The target is a LytR/AlgR family response regulator, a transcription factor from Enterococcaceae, and the sequence used may cover only one domain of it. The site is a patch of strands and loops with a bit of helix at one edge.

Target sequence: MTNDRGNQKNLFKLKDGDTVRSIDTEDIIFFESSVASHKIILHLENGEIEFYGALKEIEEQCKSFYRCHKSYLINRNHISKIIKSERTVEMSNGETCLVSVRAMKNL

The starting binder is a 69-residue, three-helix minibinder: SAGTDAELMNKLMEKIDIIDDDDADEEQLEKAMAQLDKMRQKRIKSKRIRIKLRLVMRLIRKALARRSQ

Predicted complex (target, then binder):
Amino acid sequence: MTNDRGNQKNLFKLKDGDTVRSIDTEDIIFFESSVASHKIILHLENGEIEFYGALKEIEEQCKSFYRCHKSYLINRNHISKIIKSERTVEMSNGETCLVSVRAMKNL
Amino acid sequence: SAGTDAELMNKLMEKIDIIDDDDADEEQLEKAMAQLDKMRQKRIKSKRIRIKLRLVMRLIRKALARRSQ
């Protein structure tokens, strides 16, 4: 029997002001570092959420996501296109993420 | 033309390589930024190139911030 962490195991929690929001990780397309210090942008099909965080910590929480670049942590299940010659991936929401030379090896 | 776009993309990817290596010093990063700003002034029509250019310039700004402090 799997433990009942299935709901929490599939949920990502973030602080939005004085509330905690829980988001199904299968709905998360990718995380990206913000230009704003210590902030991360979470990308969904129909929106974005900016919150305080660090990609390294999120990567350890969400082991199924792939750190394709120092600024991007992507959900592999949401990759629509890999463009090797440009070292980019297009995600299911139409957004583009950069891919480092080393990260191209595991795509 | 497609050839010109290919040359621009290759130059942008070379700048990404320099930034990602972490070996570039502040002078190299400032030179790269000046070259990218000159490219931006040429009114590039390709949306793909403009998006990539913006992403690369943003990466250089982050790298310069890390080196100065």

On the target, the site runs from Glu86, Arg87 and Thr88, across Thr96 and Leu98, to His69, Lys70 and the stretch from Glu32 to Val35. The binder meets it mainly with helices 1 and 3. Every structure and outcome here is computed rather than measured, with each substitution's effect inferred from a modelled interface.

Each round starts from the best design so far, the incumbent, and is compared with it. Substituted residues always belong to the binder, and the partners they contact belong to the target.

Round 1 changes Met13 to Leu in helix 1 and Lys52 to Leu in helix 3, which is predicted to strengthen binding greatly. Met13 lay against Glu86 and Arg87, whereas Leu13 keeps only Glu86. Position 52 gives up a hydrogen bond to the Glu86 backbone and contact with Thr88 and Leu98, resting on Glu86 alone. The binder's Arg48 also settles against Glu86. Leucines may suit these positions by being less flexible, but the contacts alone don't explain the gain. Both are carried forward.

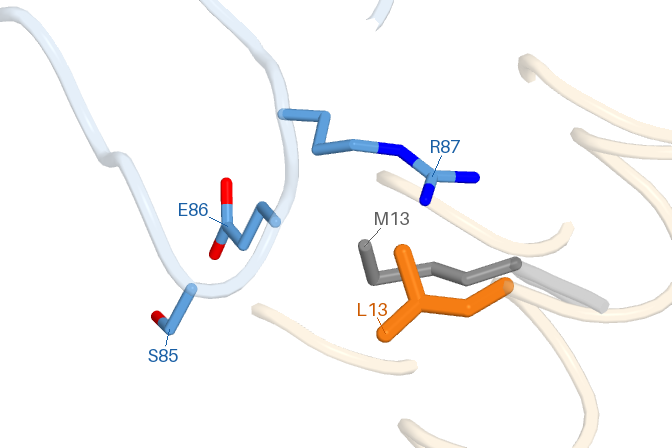
Met13 to Leu beside target Ser85, Glu86 and Arg87, with the old side chain gray, the new one orange and target residues blue. Throughout, dashed lines are the polar contacts of just the one model drawn; the description keeps to bonds found in a majority of the models.

Round 2 tries Ile19 to Asp in helix 1 and Lys62 to Ser in helix 3. The calculation strongly disfavors the pair and finds no reliable binding mode. Ile19 hydrogen-bonded to Lys70 through its backbone, while Lys62 paired with Glu32, bonded to the Ser33 backbone and lay along Ser34 and Val35. Serine is probably too short for that job, though either substitution could be responsible.

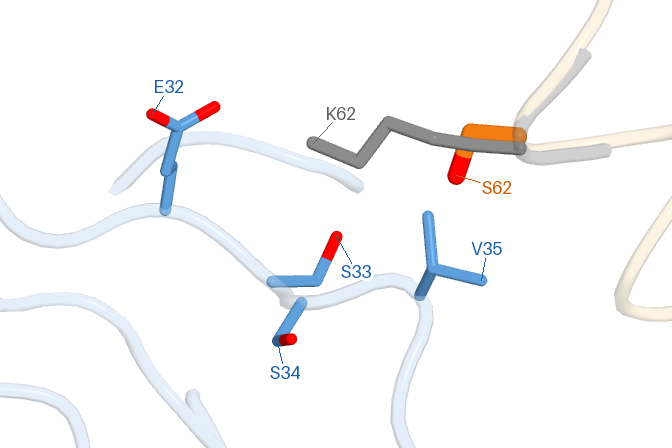
Lys62 to Ser, overlaid on the earlier pose, with target Glu32 through Val35.

Round 3 combines Met9 to Arg and Asp20 to Glu in helix 1 with Arg48 to Gly in helix 3, and is expected to reduce affinity. Arg9 adds Ser85 to the existing Glu86 contact, and Glu20 keeps the hydrogen bond to His69 while reaching Ser100. Gly48, however, loses the arginine's salt bridge to Glu86 and hydrogen bond to Thr96, which looks like the main cost.

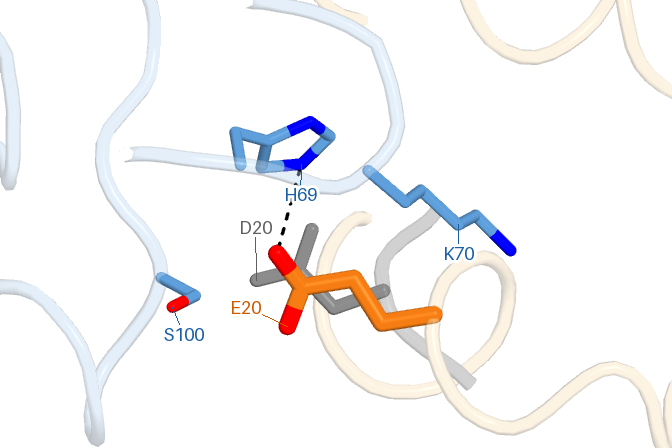
Asp20 to Glu near target His69, Lys70 and Ser100.

In round 4, Asp21 to Arg and Leu55 to Met leave the design much less likely to bind, by the model. It cannot be docked with any certainty. Asp21, in a loop, only grazed Lys70, but arginine there would bring two positive charges together. Leu55, in helix 3, covered Thr96 and Leu98, where a more flexible methionine may fit less well.

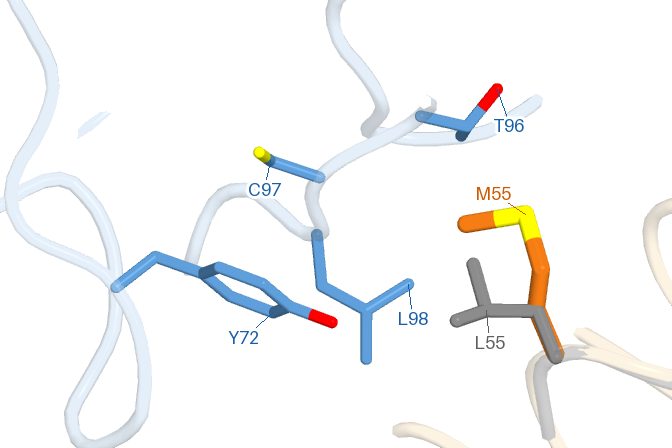
Leu55 to Met, overlaid on the earlier pose, with target Tyr72, Thr96, Cys97 and Leu98.

Round 5 brings Asp20 to Leu, Arg48 to His and Lys62 to Leu, together predicted to weaken binding severely. No dependable complex emerges. The old residues made polar links to His69, Glu86 and Glu32 respectively. Leucine side chains cannot hydrogen-bond, and histidine is shorter than arginine and mostly neutral, so three anchors are probably compromised at once.

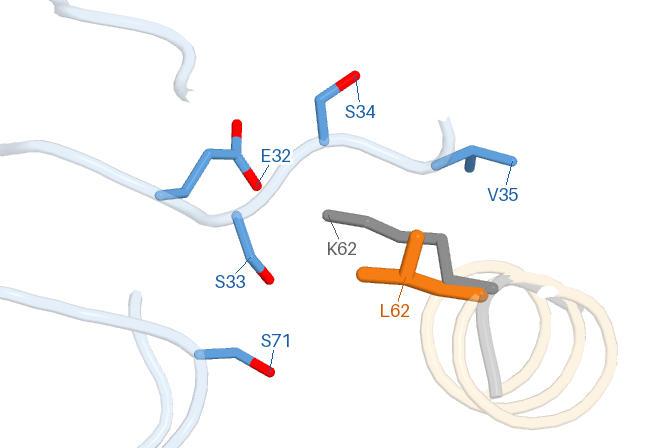
Lys62 to Leu, overlaid on the earlier pose, with target Glu32 through Val35 and Ser71.

Round 6 makes one substitution, Leu55 to Ser, and expected affinity drops sharply. The model is no longer sure where the binder sits. A small polar side chain would leave Thr96 and Leu98 uncovered, suggesting that this nonpolar contact is central to the interface.

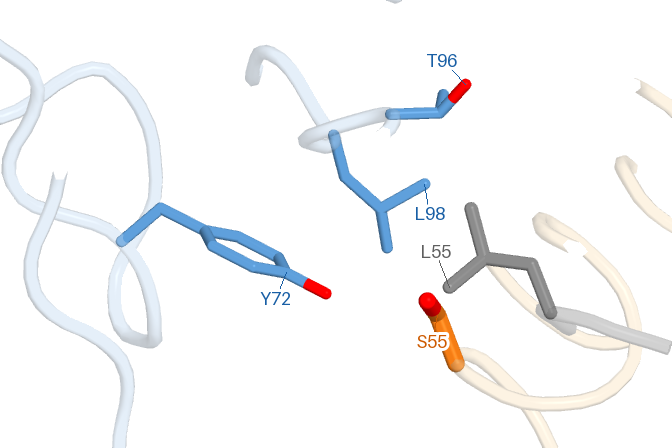
Leu55 to Ser with target Tyr72, Thr96 and Leu98.

Round 7 changes Arg61 to Glu in helix 3, and the calculation favors it. Arg61 had no consistent partner, whereas Glu61 lies against Val35. The binder's Ile51 and Leu59 pick up Thr96 and His69, while its Ile16 and Leu52 ease away from Leu98 and Glu86. Binder Arg66 also comes close to the like-charged Lys70. Trimming the positive charge of a very basic helix may help it seat, although that is an inference. Glu61 joins the incumbent.

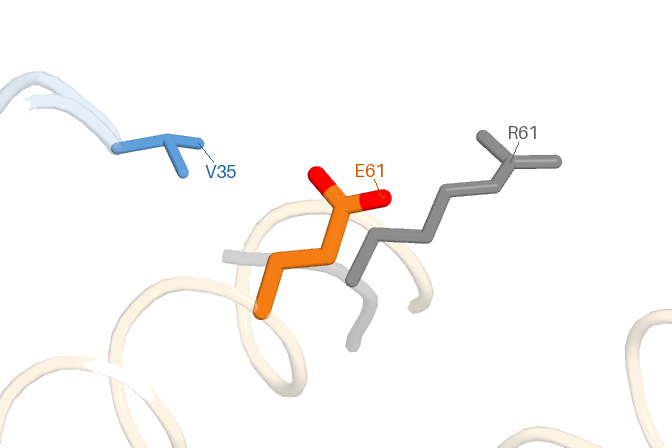
Arg61 to Glu beside target Val35.

Round 8 pairs Ile16 to Val in helix 1 with Glu61 to Arg, which is predicted to weaken binding. Val16 meets Leu98, which the isoleucine only brushed. Restoring Arg61 forfeits Val35, and the new contacts from Ile51 to Thr96 and Leu59 to His69 go too. That fits a reversal of round 7, though the valine may share the blame.

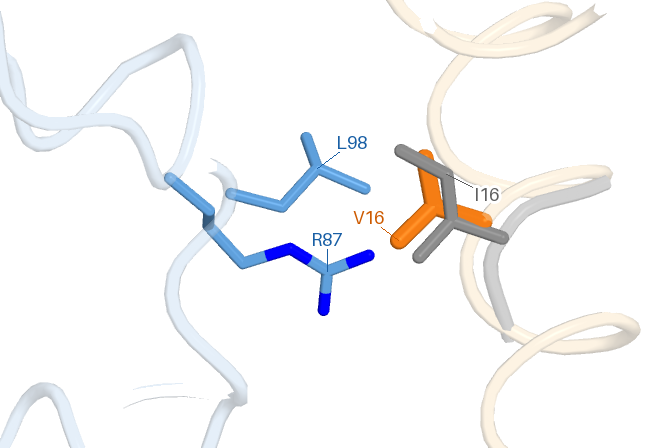
Ile16 to Val near target Arg87 and Leu98.

Round 9 introduces Ile16 to Trp, Ile51 to Leu and Leu59 to His. By the model, this design is far less likely to bind. Trp16 spreads across His69, Arg87 and Leu98, and His59 keeps His69 while adding a hydrogen bond to Ser71, but Leu51 nearly loses Thr96. The extra contacts evidently don't compensate, perhaps because a bulky ring and a polar group disturb the nonpolar center.

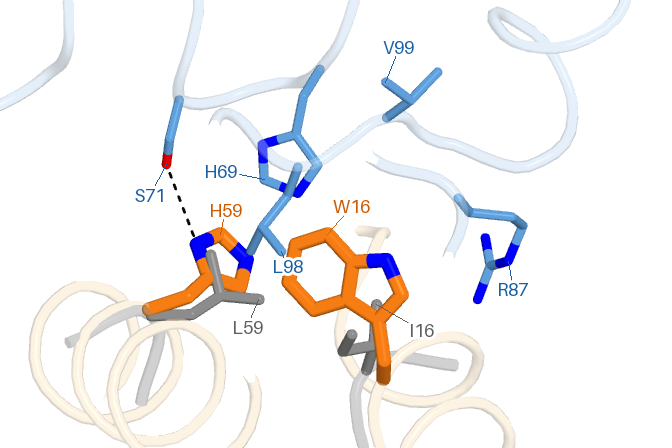
Ile16 to Trp and Leu59 to His with target His69, Ser71, Arg87, Leu98 and Val99.

Round 10 tests Arg48 to Gly by itself, and it is expected to reduce affinity drastically. The binder's placement becomes uncertain. Glycine removes both the salt bridge and the side-chain packing with Glu86, and may also loosen helix 3. This supports the reading of round 3.

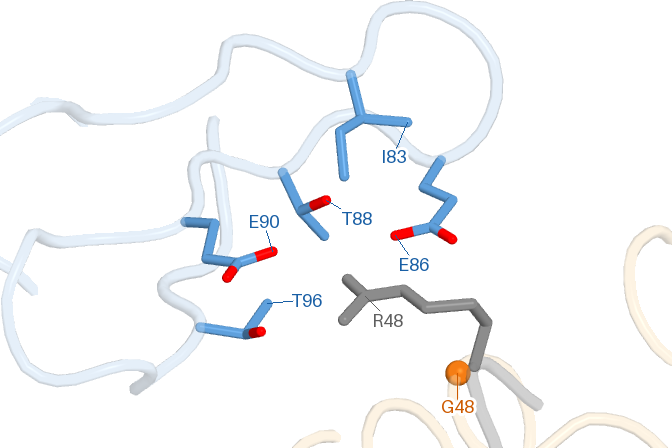
Arg48 to Gly, overlaid on the earlier pose, with target Ile83, Glu86, Thr88, Glu90 and Thr96.

In round 11, Lys42 to Gln in helix 2 and Leu59 to Ala in helix 3 are disfavored by the calculation. Position 42 has no regular partner before or after. Ala59 loses His69 and only skims Leu98, while binder Arg48 and Ile51 lose their close fit with Glu86 and Thr96. The missing bulk at 59 seems the likelier cause.

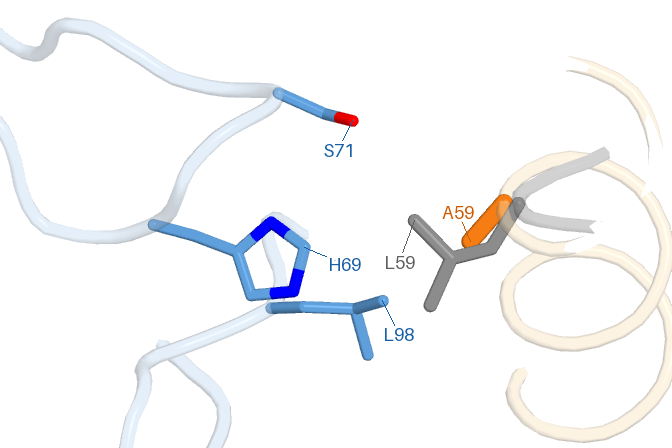
Leu59 to Ala with target His69, Ser71 and Leu98.

Round 12 is Asp20 to Glu alone, predicted to weaken binding considerably. The charge is unchanged, but the longer side chain gives up the hydrogen bond to His69 and rests on Ser100, and binder Ile51 slips off Thr96. Glu20 did keep that bond in round 3, so its placement appears to depend on the surrounding sequence.

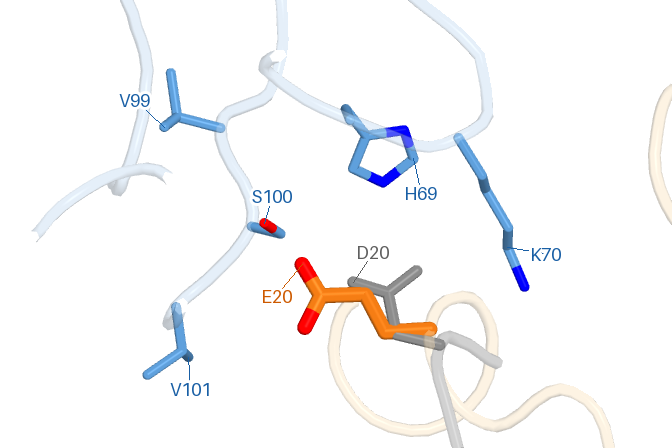
Asp20 to Glu with target His69, Lys70, Val99, Ser100 and Val101.

Round 13 makes Leu13 to Glu, Asp22 to Trp and Leu52 to His, and the calculation comes out heavily against them. It yields no trustworthy pose. Both leucines were only in light contact around Glu86, where a new glutamate could be repelled. Tryptophan also cannot replace the salt bridge from loop residue Asp22 to Lys70.

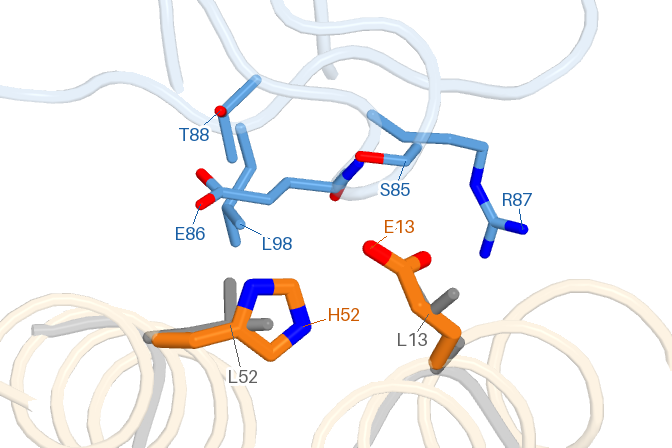
Leu13 to Glu and Leu52 to His, overlaid on the earlier pose, with target Ser85 through Thr88 and Leu98.

With Asp20 to Gly and Ala65 to Val, round 14 is much less likely to bind, by the model. Its orientation on the target is left unresolved. Glycine has no side chain to bond with His69, and valine may crowd Val35, which Ala65 only just reached from helix 3. Both also favor helices less than the residues they replace.

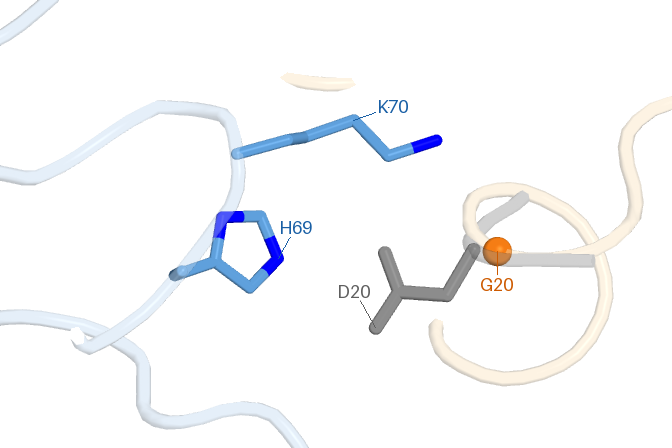
Asp20 to Gly, overlaid on the earlier pose, with target His69 and Lys70.

Round 15 combines Asp20 to Glu with Lys62 to Ile, for a large expected loss of affinity. No convincing arrangement appears. Asp20 bonded to His69, and Lys62 bonded to the Ser33 backbone while running along Ser34 and Val35. Isoleucine cannot make that bond, but Glu20 alone was already costly, so the isoleucine's share is unknown.

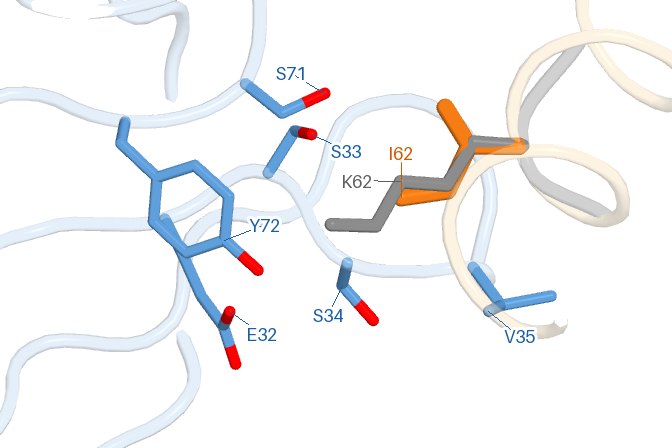
Lys62 to Ile, overlaid on the earlier pose, with target Glu32 through Val35, Ser71 and Tyr72.

Round 16 tries Met9 to Glu and Leu59 to Pro, which are predicted to weaken binding profoundly. The model fails to settle on a complex. Met9 rested on Glu86, so glutamate would put like charges side by side. Proline probably kinks helix 3 just where Leu59 met His69.

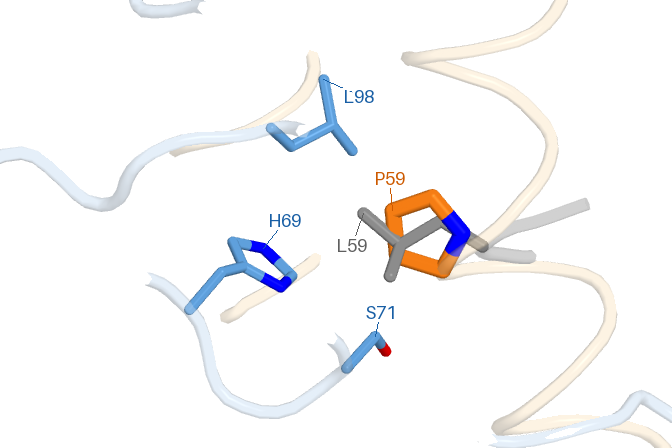
Leu59 to Pro, overlaid on the earlier pose, with target His69, Ser71 and Leu98.

In round 17, Leu55 to Arg and Gln69 to Ser are strongly disfavored by the calculation. The binding geometry is again in doubt. The binder's terminal Gln69 had hydrogen-bonded to Ser37, a link serine may be too short to keep. Arg55 would force a charge onto the Thr96 and Leu98 patch, the more plausible problem given round 6.

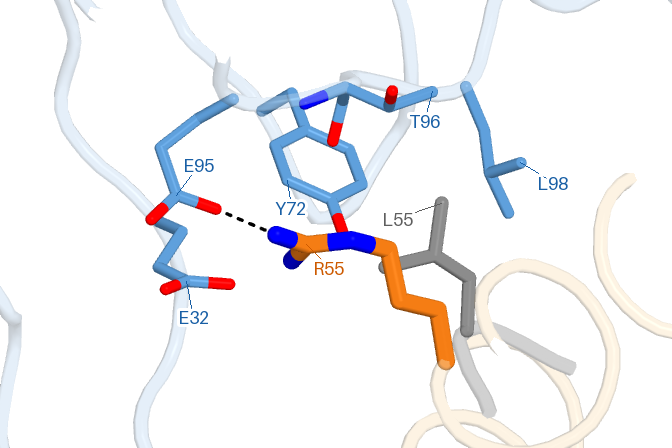
Leu55 to Arg with target Glu32, Tyr72, Glu95, Thr96 and Leu98.

Round 18 isolates Ile16 to Val, which is expected to reduce affinity substantially. Val16 again sits closer to Leu98, but the binder loses its contacts from Ile51 to Thr96 and from Gln69 to Ser37. Removing one methyl group may shift how the helices sit. The contacts don't explain why this costs more than round 8, which included the same substitution.

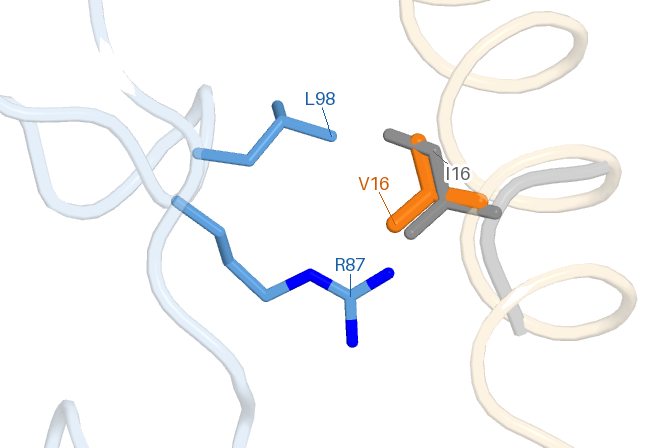
Ile16 to Val beside target Arg87 and Leu98.

Round 19 brings together Gly3 to Met, Met9 to Arg and Asp20 to Glu, and the design is more likely to bind, by the model. Position 3, in the N-terminal loop, stays clear of the target. Arg9 keeps methionine's contact with Glu86, adds Ser85 and hydrogen-bonds to its backbone. Glu20 retains the His69 bond that it lost in round 12. Arginine beside an acidic residue is an appealing explanation, but no variant isolates it. All three are kept.

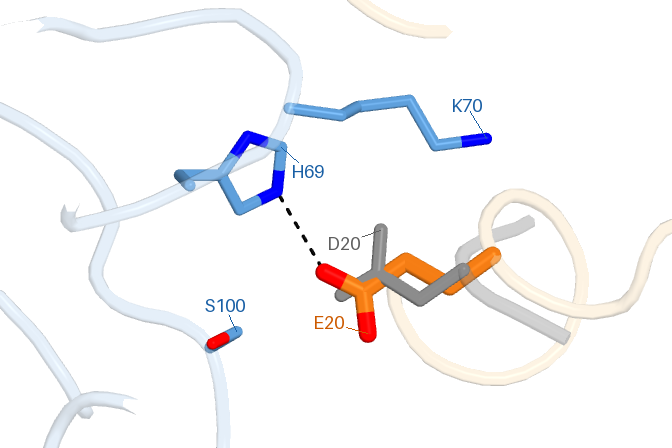
Asp20 to Glu alongside target His69, Lys70 and Ser100.

The round 19 design is the best overall, with a confidently modelled interface and much stronger predicted binding than the start. It carries Gly3 to Met, Met9 to Arg, Met13 to Leu, Asp20 to Glu, Lys52 to Leu and Arg61 to Glu.

Final sequence: SAMTDAELRNKLLEKIDIIEDDDADEEQLEKAMAQLDKMRQKRIKSKRIRILLRLVMRLIEKALARRSQ

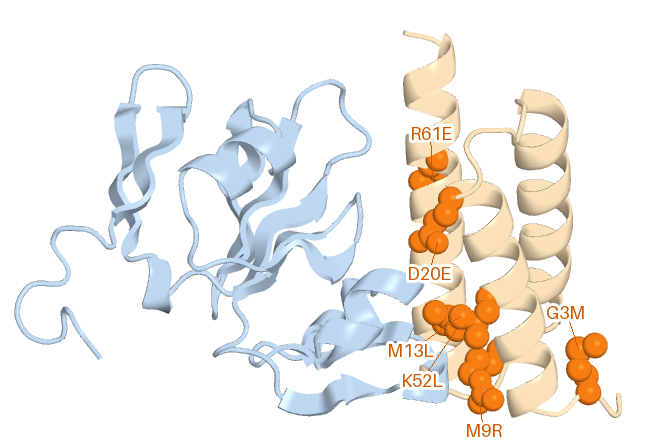
The final complex, target pale blue and binder pale orange, with side chains that differ from the start as orange spheres.

For this target, the predictions favor a nonpolar center surrounded by well-placed charges. The center uses binder Leu55 on Thr96 and Leu98, Ile51 on Thr96, and Leu59 on His69 and Leu98, with isoleucine preferred over valine at 16. At the acidic edge, the model wants Arg48, which ends up salt-bridged to Glu86 and Glu90. Arg9, Leu13 and Leu52 suit that region too, though each is supported only in combination.

Elsewhere, the favored designs keep an acidic residue at binder position 20 that hydrogen-bonds to His69, with glutamate succeeding only alongside other substitutions. They retain Asp22 against Lys70 and Lys62 along Ser33 to Val35, and prefer glutamate to arginine at 61. Binder Asp17 and Arg58 form salt bridges with Arg87 and Glu32, but neither was varied.

The calculations argue against small, polar or charged residues in the center, glycine or proline at contacting helix positions, and new acids beside Glu86. They also advise caution with conservative swaps, since one carbon more at 20 or one fewer at 16 can, on its own, sharply lower predicted affinity.